Designing a minibinder for a calcineurin-like phosphoesterase

The target is a calcineurin-like phosphoesterase domain-containing protein from Actinomycetes.

Target sequence: MTIAHLSDTHFGGHPTATERVRTALAHVAAMSPPVDVVLVTGDIVDHGSEEEYAEAREVLAGWGGPAPMLMCPGNHDVREPYARVLRGRPDAATVSAVDEVHRVGAAKFVMLDSLVSGQAGERVDHGVLAQDSLDLLDAELASGDPTFVCLHHPPVDIHIELMDPIRLRNAEELAAVLERHDNVVATFVGHAHTACATTFAGRPLLIGGGIVSTVTLDAEPLPLITSELPPSFAVHLIGDDGRVVTHWRTLS

Starting binder sequence: MREELEEIANRFIERIRRGHGVDIDFSEFMEKVREIKAKNLEEGKDKVLKLLRDFLRENGATDFDTI

This is the structural model for those sequences.
């Protein structure tokens, strides 16, 4: 199985955001044989406006490849327009979490909503998984099918001072769910705007790089965050033995 | 705790100043950082980051708003 993993497209967040997304998707659409899945792991748009979601829908639907494109929301997304305009789920917009479960071949993709809604539309940058989302994941894992767990917020520290305080805050609850099952292949996340590979709950944890911008390491002689570095995405190759091999791609 | 939060804030400021087009007076930001009340260091860091994001947004910093 071949998975193209994009993250943090932030439509409306930077003058180059749309072109950077189109460049990444053109690269993916040119792959032969075609990828099996495209993931976009949150922060789809920058401000959560209907106009931004209408643009995201147009660009993402028109990407030119045959594979399903699976998404979760991030801390910059707003549930109601995300669900209604982008996901075509107006009824889901009246509930808290916008979780999705997808089957691609023999595998499941559980796309989890870790967004925290602030008062009066204030953005909250850290993540939390609701109990209903954890219960959904636990129930889906019980089938024994090979399963990929996808959400926006990393459940671990990544040793970047900007990002560690705004990680997934209830990571231990997620770990407890994953540890009850043996069919979790990997966890895929975004949020950090940097390509990163580590482990979580004894399985691979892979962070997609930011399409719109890059967050730098504290030790690097670079700005804290920049759009001057090229967009980054991942290609995950999953063998018949369940081994995950990740190839990072940068496009300029 | 206050000293630690000020050190964190100053490291962020240094990193921001490496970026092009950022010419901002951080004095008001640092005053707000000194006034932070938090139960623990993790909560304090979260408040520093929130103050920083709000302050940069108010001063028109381009790239930082994508976090």
């Amino acid at each position: 199985m071949t998975i193209a993993h994009l993250s943090d497209t932030h439509f409306g967040g930077h003058p180059t955001a749309t072109e950077r997304v189109r460049t990444a998707l053109a690269h993916v659409a040119a792959m032969s044989p075609p990828v099996d899945v495209v993931l976009v792991t949150g922060d789809i748009v920058d401000h959560g406006s209907e106009e931004e979601y209408a643009e995201a829908r147009e660009v993402l639907a028109g990407w030119g490849g045959p594979a399903p494109m699976l998404m979760c929301p991030g801390n910059h997304d707003v549930r109601e327009p995300y669900a209604r305009v982008l996901r075509g789920r107006p009824d889901a917009a009246t509930v808290s979490a916008v979780d999705e479960v997808h089957r691609v071949g023999a595998a499941k993709f559980v796309m989890l909503d870790s967004l925290v809604s602030g008062q009066a539309g204030e953005r909250v940058d850290h993540g939390v998984l609701a109990q209903d989302s954890l219960d959904l994941l636990d129930a889906e894992l019980a089938s024994g099918d090979p399963t990929f767990v996808c959400l926006h917020h990393p459940p671990v520290d990544i040793h970047i001072e900007l990002m560690d305080p705004i990680r997934l805050r209830n990571a231990e609850e997620l770990a407890a769910v994953l540890e009850r099952h043996d069919n979790v292949v990997a966890t895929f996340v975004g949020h950090a705007h940097t390509a990163c590979a580590t482990t979580f709950a004894g399985r691979p944890l892979l962070i997609g790089g930011g399409i719109v911008s890059t967050v730098t390491l504290d030790a690097e002689p670079l700005p804290l965050i920049t759009s001057e570095l090229p967009p980054s995405f991942a290609v995950h190759l999953i063998g018949d033995d369940g081994r995950v091999v990740t190839h990072w791609r940068t496009l300029s | 705790m206050r000293e630690e939060l000020e050190e964190i804030a100053n490291r962020f400021i240094e990193r921001i100043r490496r970026g092009h087009g950022v010419d901002i007076d951080f004095s008001e930001f640092m005053e707000k950082v000194r006034e932070i009340k938090a139960k623990n260091l993790e909560e304090g860091k979260d408040k520093v980051l929130k103050l920083l994001r709000d302050f940069l947004r108010e001063n028109g910093a381009t790239d930082f708003d994508t976090i």

Every structure and binding effect described here is a computed prediction, not a measurement.

What does K50Y do in the binder's third helix?

Prediction: It is tolerated, ranking level with the template, meaning the best design so far (here, the starting one). Lysine's salt bridge to target E122 gives way to tyrosine packing against target D125 and hydrogen bonding to H126. The trade appears even, and K50 stays.

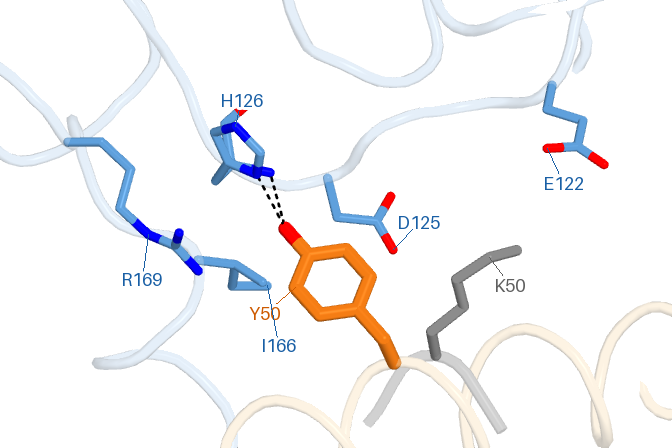
K50Y near target E122, D125 and H126, with the old side chain gray, the new one orange and target residues blue. Each close-up shows one of several predicted models, with close polar atoms joined by dashes; some don't hold up in repeat predictions, and the text doesn't count them.

How does R57K, further along that helix, compare?

Prediction: The rank is essentially unchanged. Arginine sits near the like-charged target R123, while lysine makes no lasting contact. Any repulsion relieved seems unimportant, and the template keeps R57.

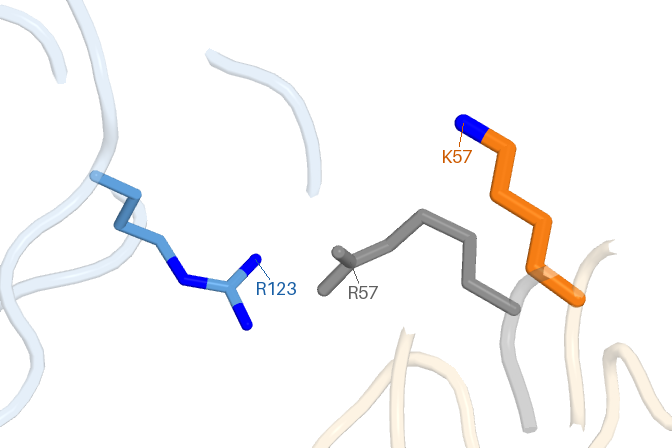
R57K beside target R123.

What happens when G19N adds a side chain to the binder's first helix?

Prediction: Neither a gain nor a loss. Glycine only brushes target P223, whereas asparagine lies against P221 and L222 and hydrogen bonds to the L222 backbone. Binder H20 gains contacts, but binder R15 and R18 lose some, perhaps cancelling the benefit. The substitution is set aside.

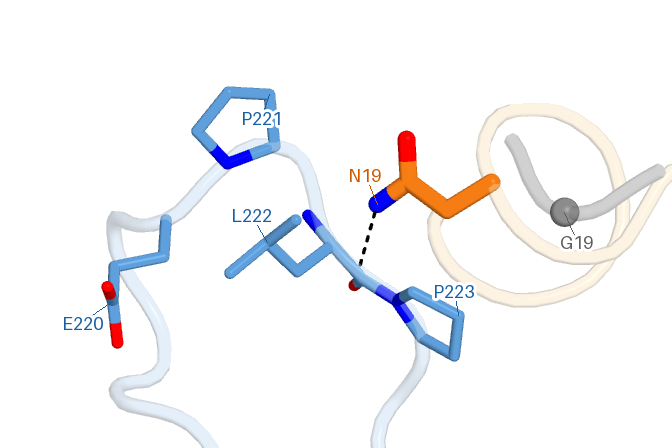
G19N near target P221, L222 and P223, with the old binder laid onto the new pose.

What is the effect of R15Y, one turn away?

Prediction: This candidate ranks worse. Arginine forms a salt bridge with target D218 and hydrogen bonds to T216 and the L217 backbone. Tyrosine lacks the charge and probably cannot rebuild that network, though the candidate cannot be placed reliably enough to read its contacts.

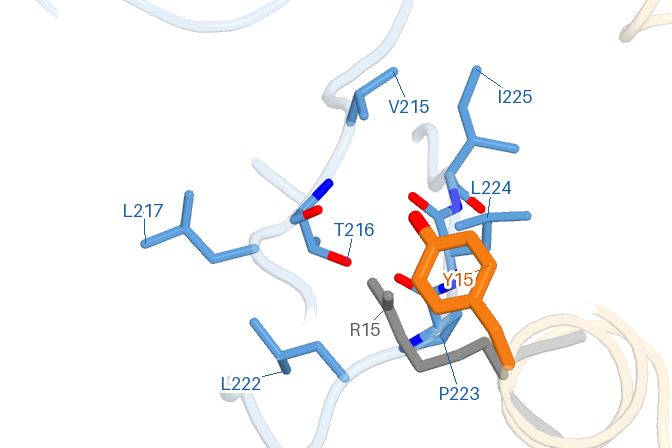
R15Y laid onto the earlier design's pose, near target T216, L217 and L224.

Back at binder position 19, how does G19Y fare?

Prediction: A large predicted gain, making this the new template. Where glycine offers almost nothing, tyrosine rests against target P221, L222 and P223, a nonpolar stretch suited to a flat ring. Binder H20 also gains contacts with target P223 and the L224 backbone. It does so with G19N too, so the ring is the likelier source of the advantage.

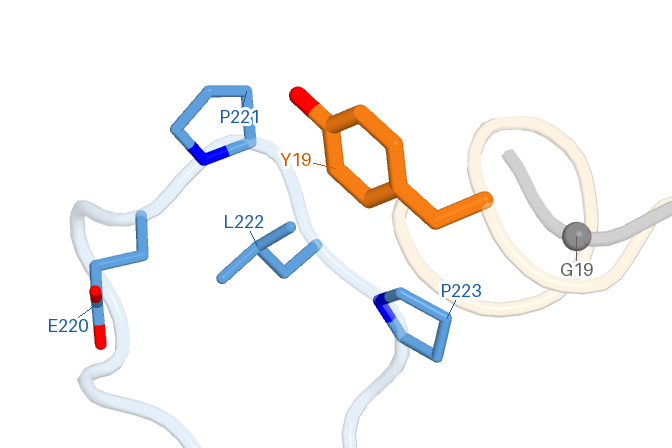
G19Y near target P221, L222 and P223, with the old binder laid onto the new pose.

With Y19 in place, what does R11N do in the first helix?

Prediction: It is expected to impair binding. Arginine forms a salt bridge with target E161, while the shorter, neutral asparagine finds no stable partner. Binder K45 pairs with E161 instead, apparently without making up the difference.

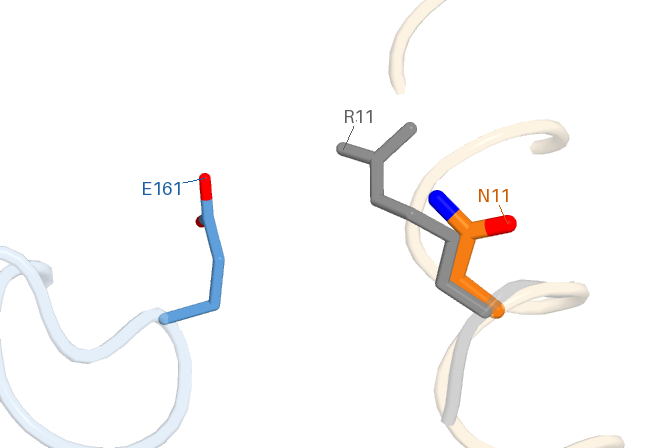
R11N beside target E161.

How does the binder respond to R15M?

Prediction: It ranks far worse. Methionine is long and flexible but cannot reproduce arginine's salt bridge to target D218 or its hydrogen bonds to T216, L217 and L222. The candidate's placement is uncertain, but both replacements at this position suggest that the polar network matters.

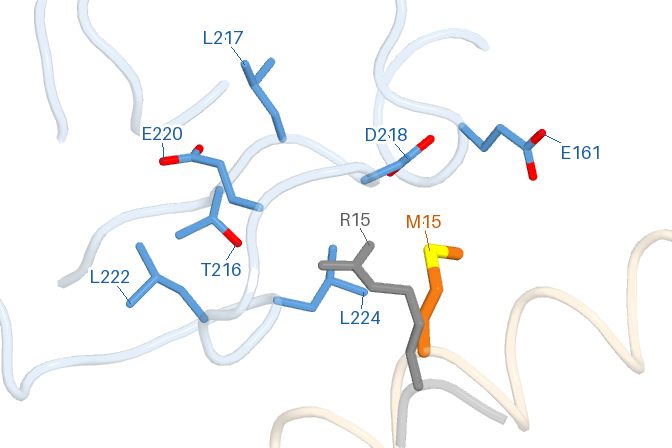
R15M among target T216, L217, D218 and L222.

What comes of lengthening an acidic side chain in the third helix with D46E?

Prediction: Binding is predicted to improve, and E46 joins the template. Aspartate already forms a salt bridge with target R169 and a hydrogen bond with H126. Glutamate keeps both, adds hydrogen bonds to the target backbone at D125 and H126, and nestles against H126 and I166. The extra reach seems to outweigh approaching the negative charge of target D125.

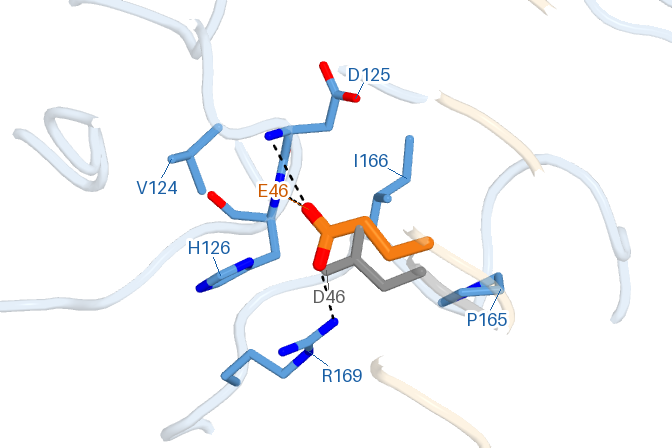
D46E among target D125, H126, I166 and R169.

What about I67Q, at the tip of the binder's tail?

Prediction: A predicted loss. The backbone hydrogen bond to target H76 and the contact with L162 survive, but packing against I225 disappears. A polar amide is probably a poorer match than isoleucine for these hydrophobic neighbours. Binder E42 and E46 also lose contacts.

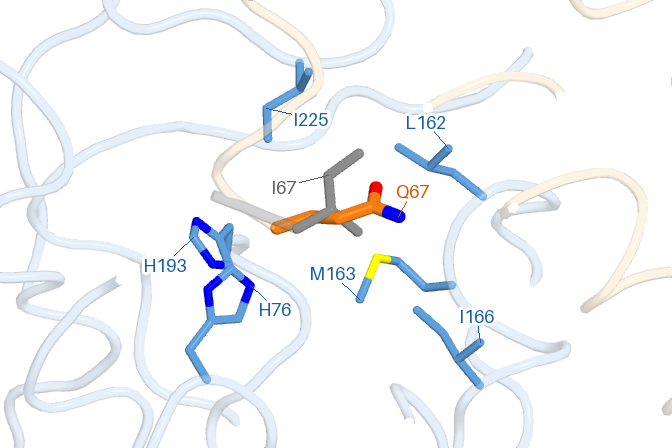
I67Q near target H76, L162 and I225.

How does exchanging a ring for a charge, Y19R, play out?

Prediction: The substitution is predicted to be severely damaging. Arginine still meets target P223 and gains a salt bridge to E228, but gives up P221 and L222. Binder H20 also loses its hydrogen bond to target L224. The new charge pair seems a poor substitute for broad ring packing.

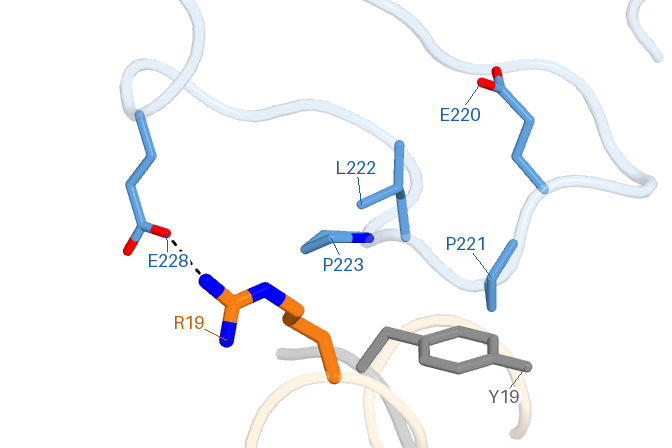
Y19R near target P221, L222, P223 and E228.

And Y19F, which removes only the hydroxyl?

Prediction: The candidate ranks alongside the template. Phenylalanine covers target P221, L222 and P223 just as tyrosine does, supporting the idea that the ring does the work. Y19 stays.

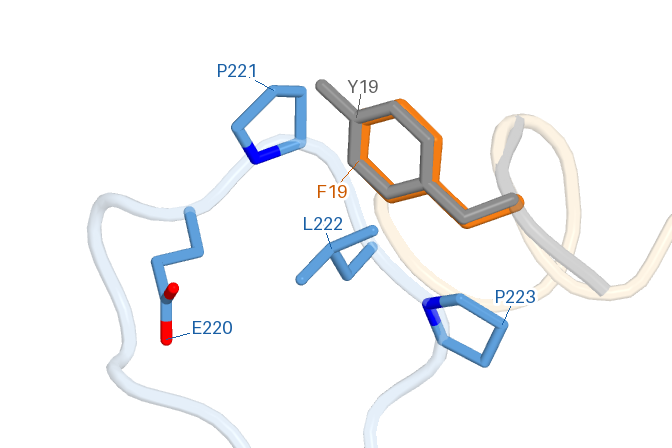
Y19F beside target P221, L222 and P223.

What does E43G do in the third helix?

Prediction: A large predicted loss. Both residues only graze target R169, so their own contacts do not explain it. Glycine may loosen the helix, which would fit neighbouring binder E42 losing its salt bridge to target R167 and its contact with P165. Binder I8 also loses touch with target E161.

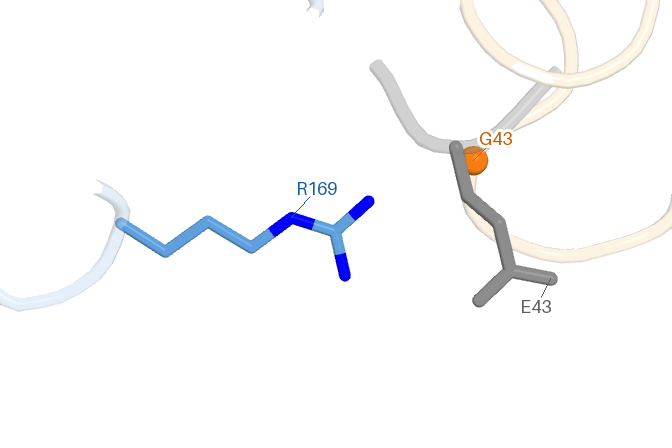
E43G near target R169.

How does adding a hydroxyl with F12Y affect the first helix's fit?

Prediction: It is predicted to be tolerated. Tyrosine preserves phenylalanine's packing against target E161, L162 and L224 and adds a hydrogen bond to the E161 backbone. That bond may only repay the cost of taking the hydroxyl out of water. F12 remains.

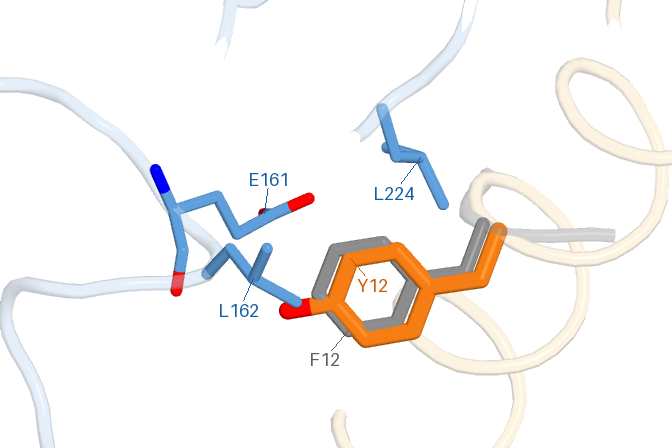
F12Y among target E161, L162 and L224.

Where does D63F, in the binder's tail, rank?

Prediction: It ranks better and becomes the template. Aspartate has only marginal contact with target H14 and I225, and phenylalanine only with I225, so direct contacts offer little explanation. Binder F64 gains packing against target L162, while binder I16 loses it against target L224. The tail may settle more favorably, but that is conjecture.

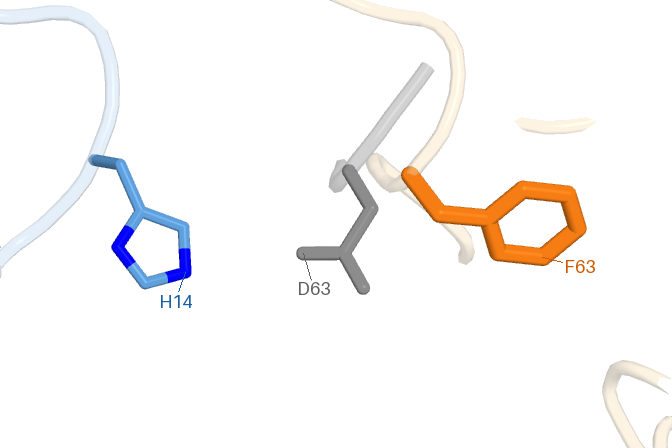
D63F near target H14.

What follows from a bulkier side chain in the first helix, I8F?

Prediction: No appreciable change. Both residues lean against target E161, and the ring finds no additional partner. Binder E46 and F64 each shed a contact without evident cost. The template keeps I8.

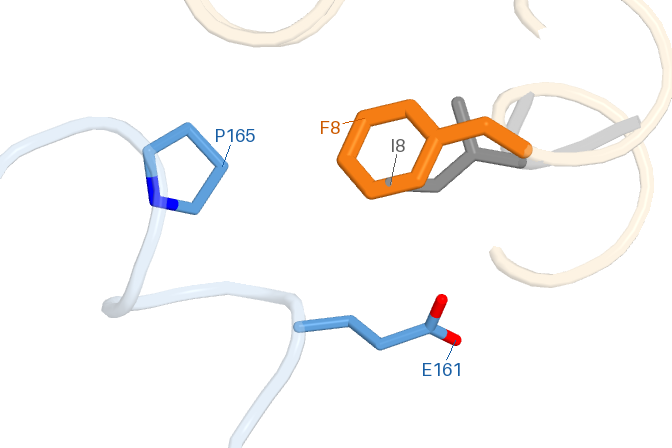
I8F near target E161 and P165.

What if F12R puts a positive charge in that helix?

Prediction: Binding is predicted to suffer. Arginine forms salt bridges with target E161 and D218 and still touches L224, but loses the ring's packing against E161 and L162. Since tyrosine is tolerated here, aromatic packing appears to be worth more than the added charge pairs.

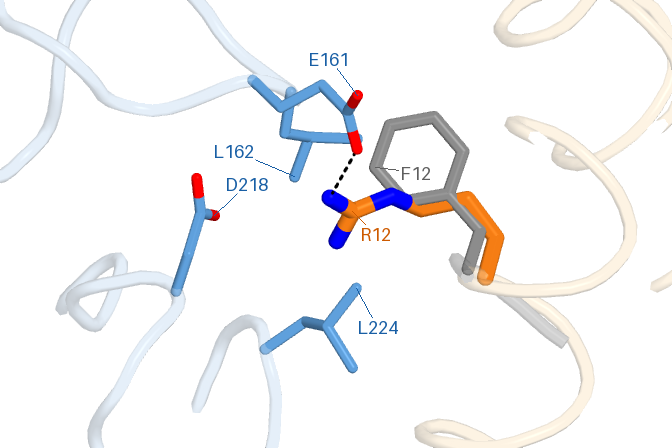
F12R among target E161, L162, D218 and L224.

How does T66M fare in the tail?

Prediction: It ranks about the same, and T66 stays. Methionine retains packing against target H10, G13 and V212. Threonine's hydrogen bond to target S213 and its backbone bonds to H10 and H193 are replaced by contact with H14 and a backbone bond to H76. Neighbouring binder residues gain backbone hydrogen bonds too, suggesting that the tail adjusts to compensate.

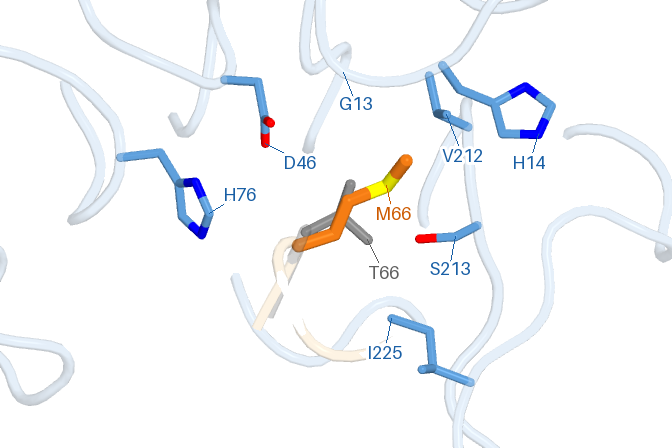
T66M near target G13, H14, H76, V212 and S213.

The best design overall carries G19Y, D46E and D63F, and ranks far better than the start, with a confidently predicted interface.

Final binder sequence: MREELEEIANRFIERIRRYHGVDIDFSEFMEKVREIKAKNLEEGKEKVLKLLRDFLRENGATFFDTI

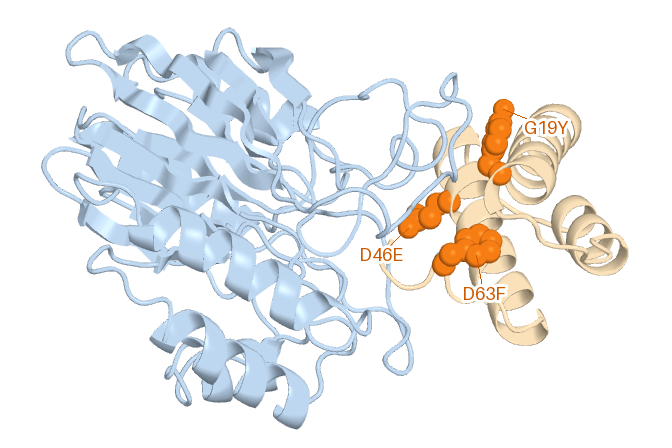
The final complex, with the target pale blue, the binder pale orange and side chains that differ from the start as orange spheres.

For this target, the predictions favor a first helix that combines arginines with aromatic rings. Binder R11 pairs with target E161, and binder R15 engages target D218 and the nearby backbone. Phenylalanine or tyrosine suits both binder position 12, against target L162 and L224, and binder position 19, against target P221 to P223.

In the third helix, they favor glutamate at binder position 46, long enough to reach the target backbone at D125 and H126 while pairing with R169. Binder E42 supplies another acidic partner for target R167 and R169. In the tail, phenylalanine is preferred to aspartate at position 63, and the hydrophobic binder F64 and I67 meet target L162 and I225. Binder positions 8, 50, 57 and 66 each tolerate the one alternative tried.

The predictions argue against replacing binder R11 or R15, putting glycine at position 43 or glutamine at 67, and trading the rings at 12 or 19 for arginine, even when a new salt bridge comes with it.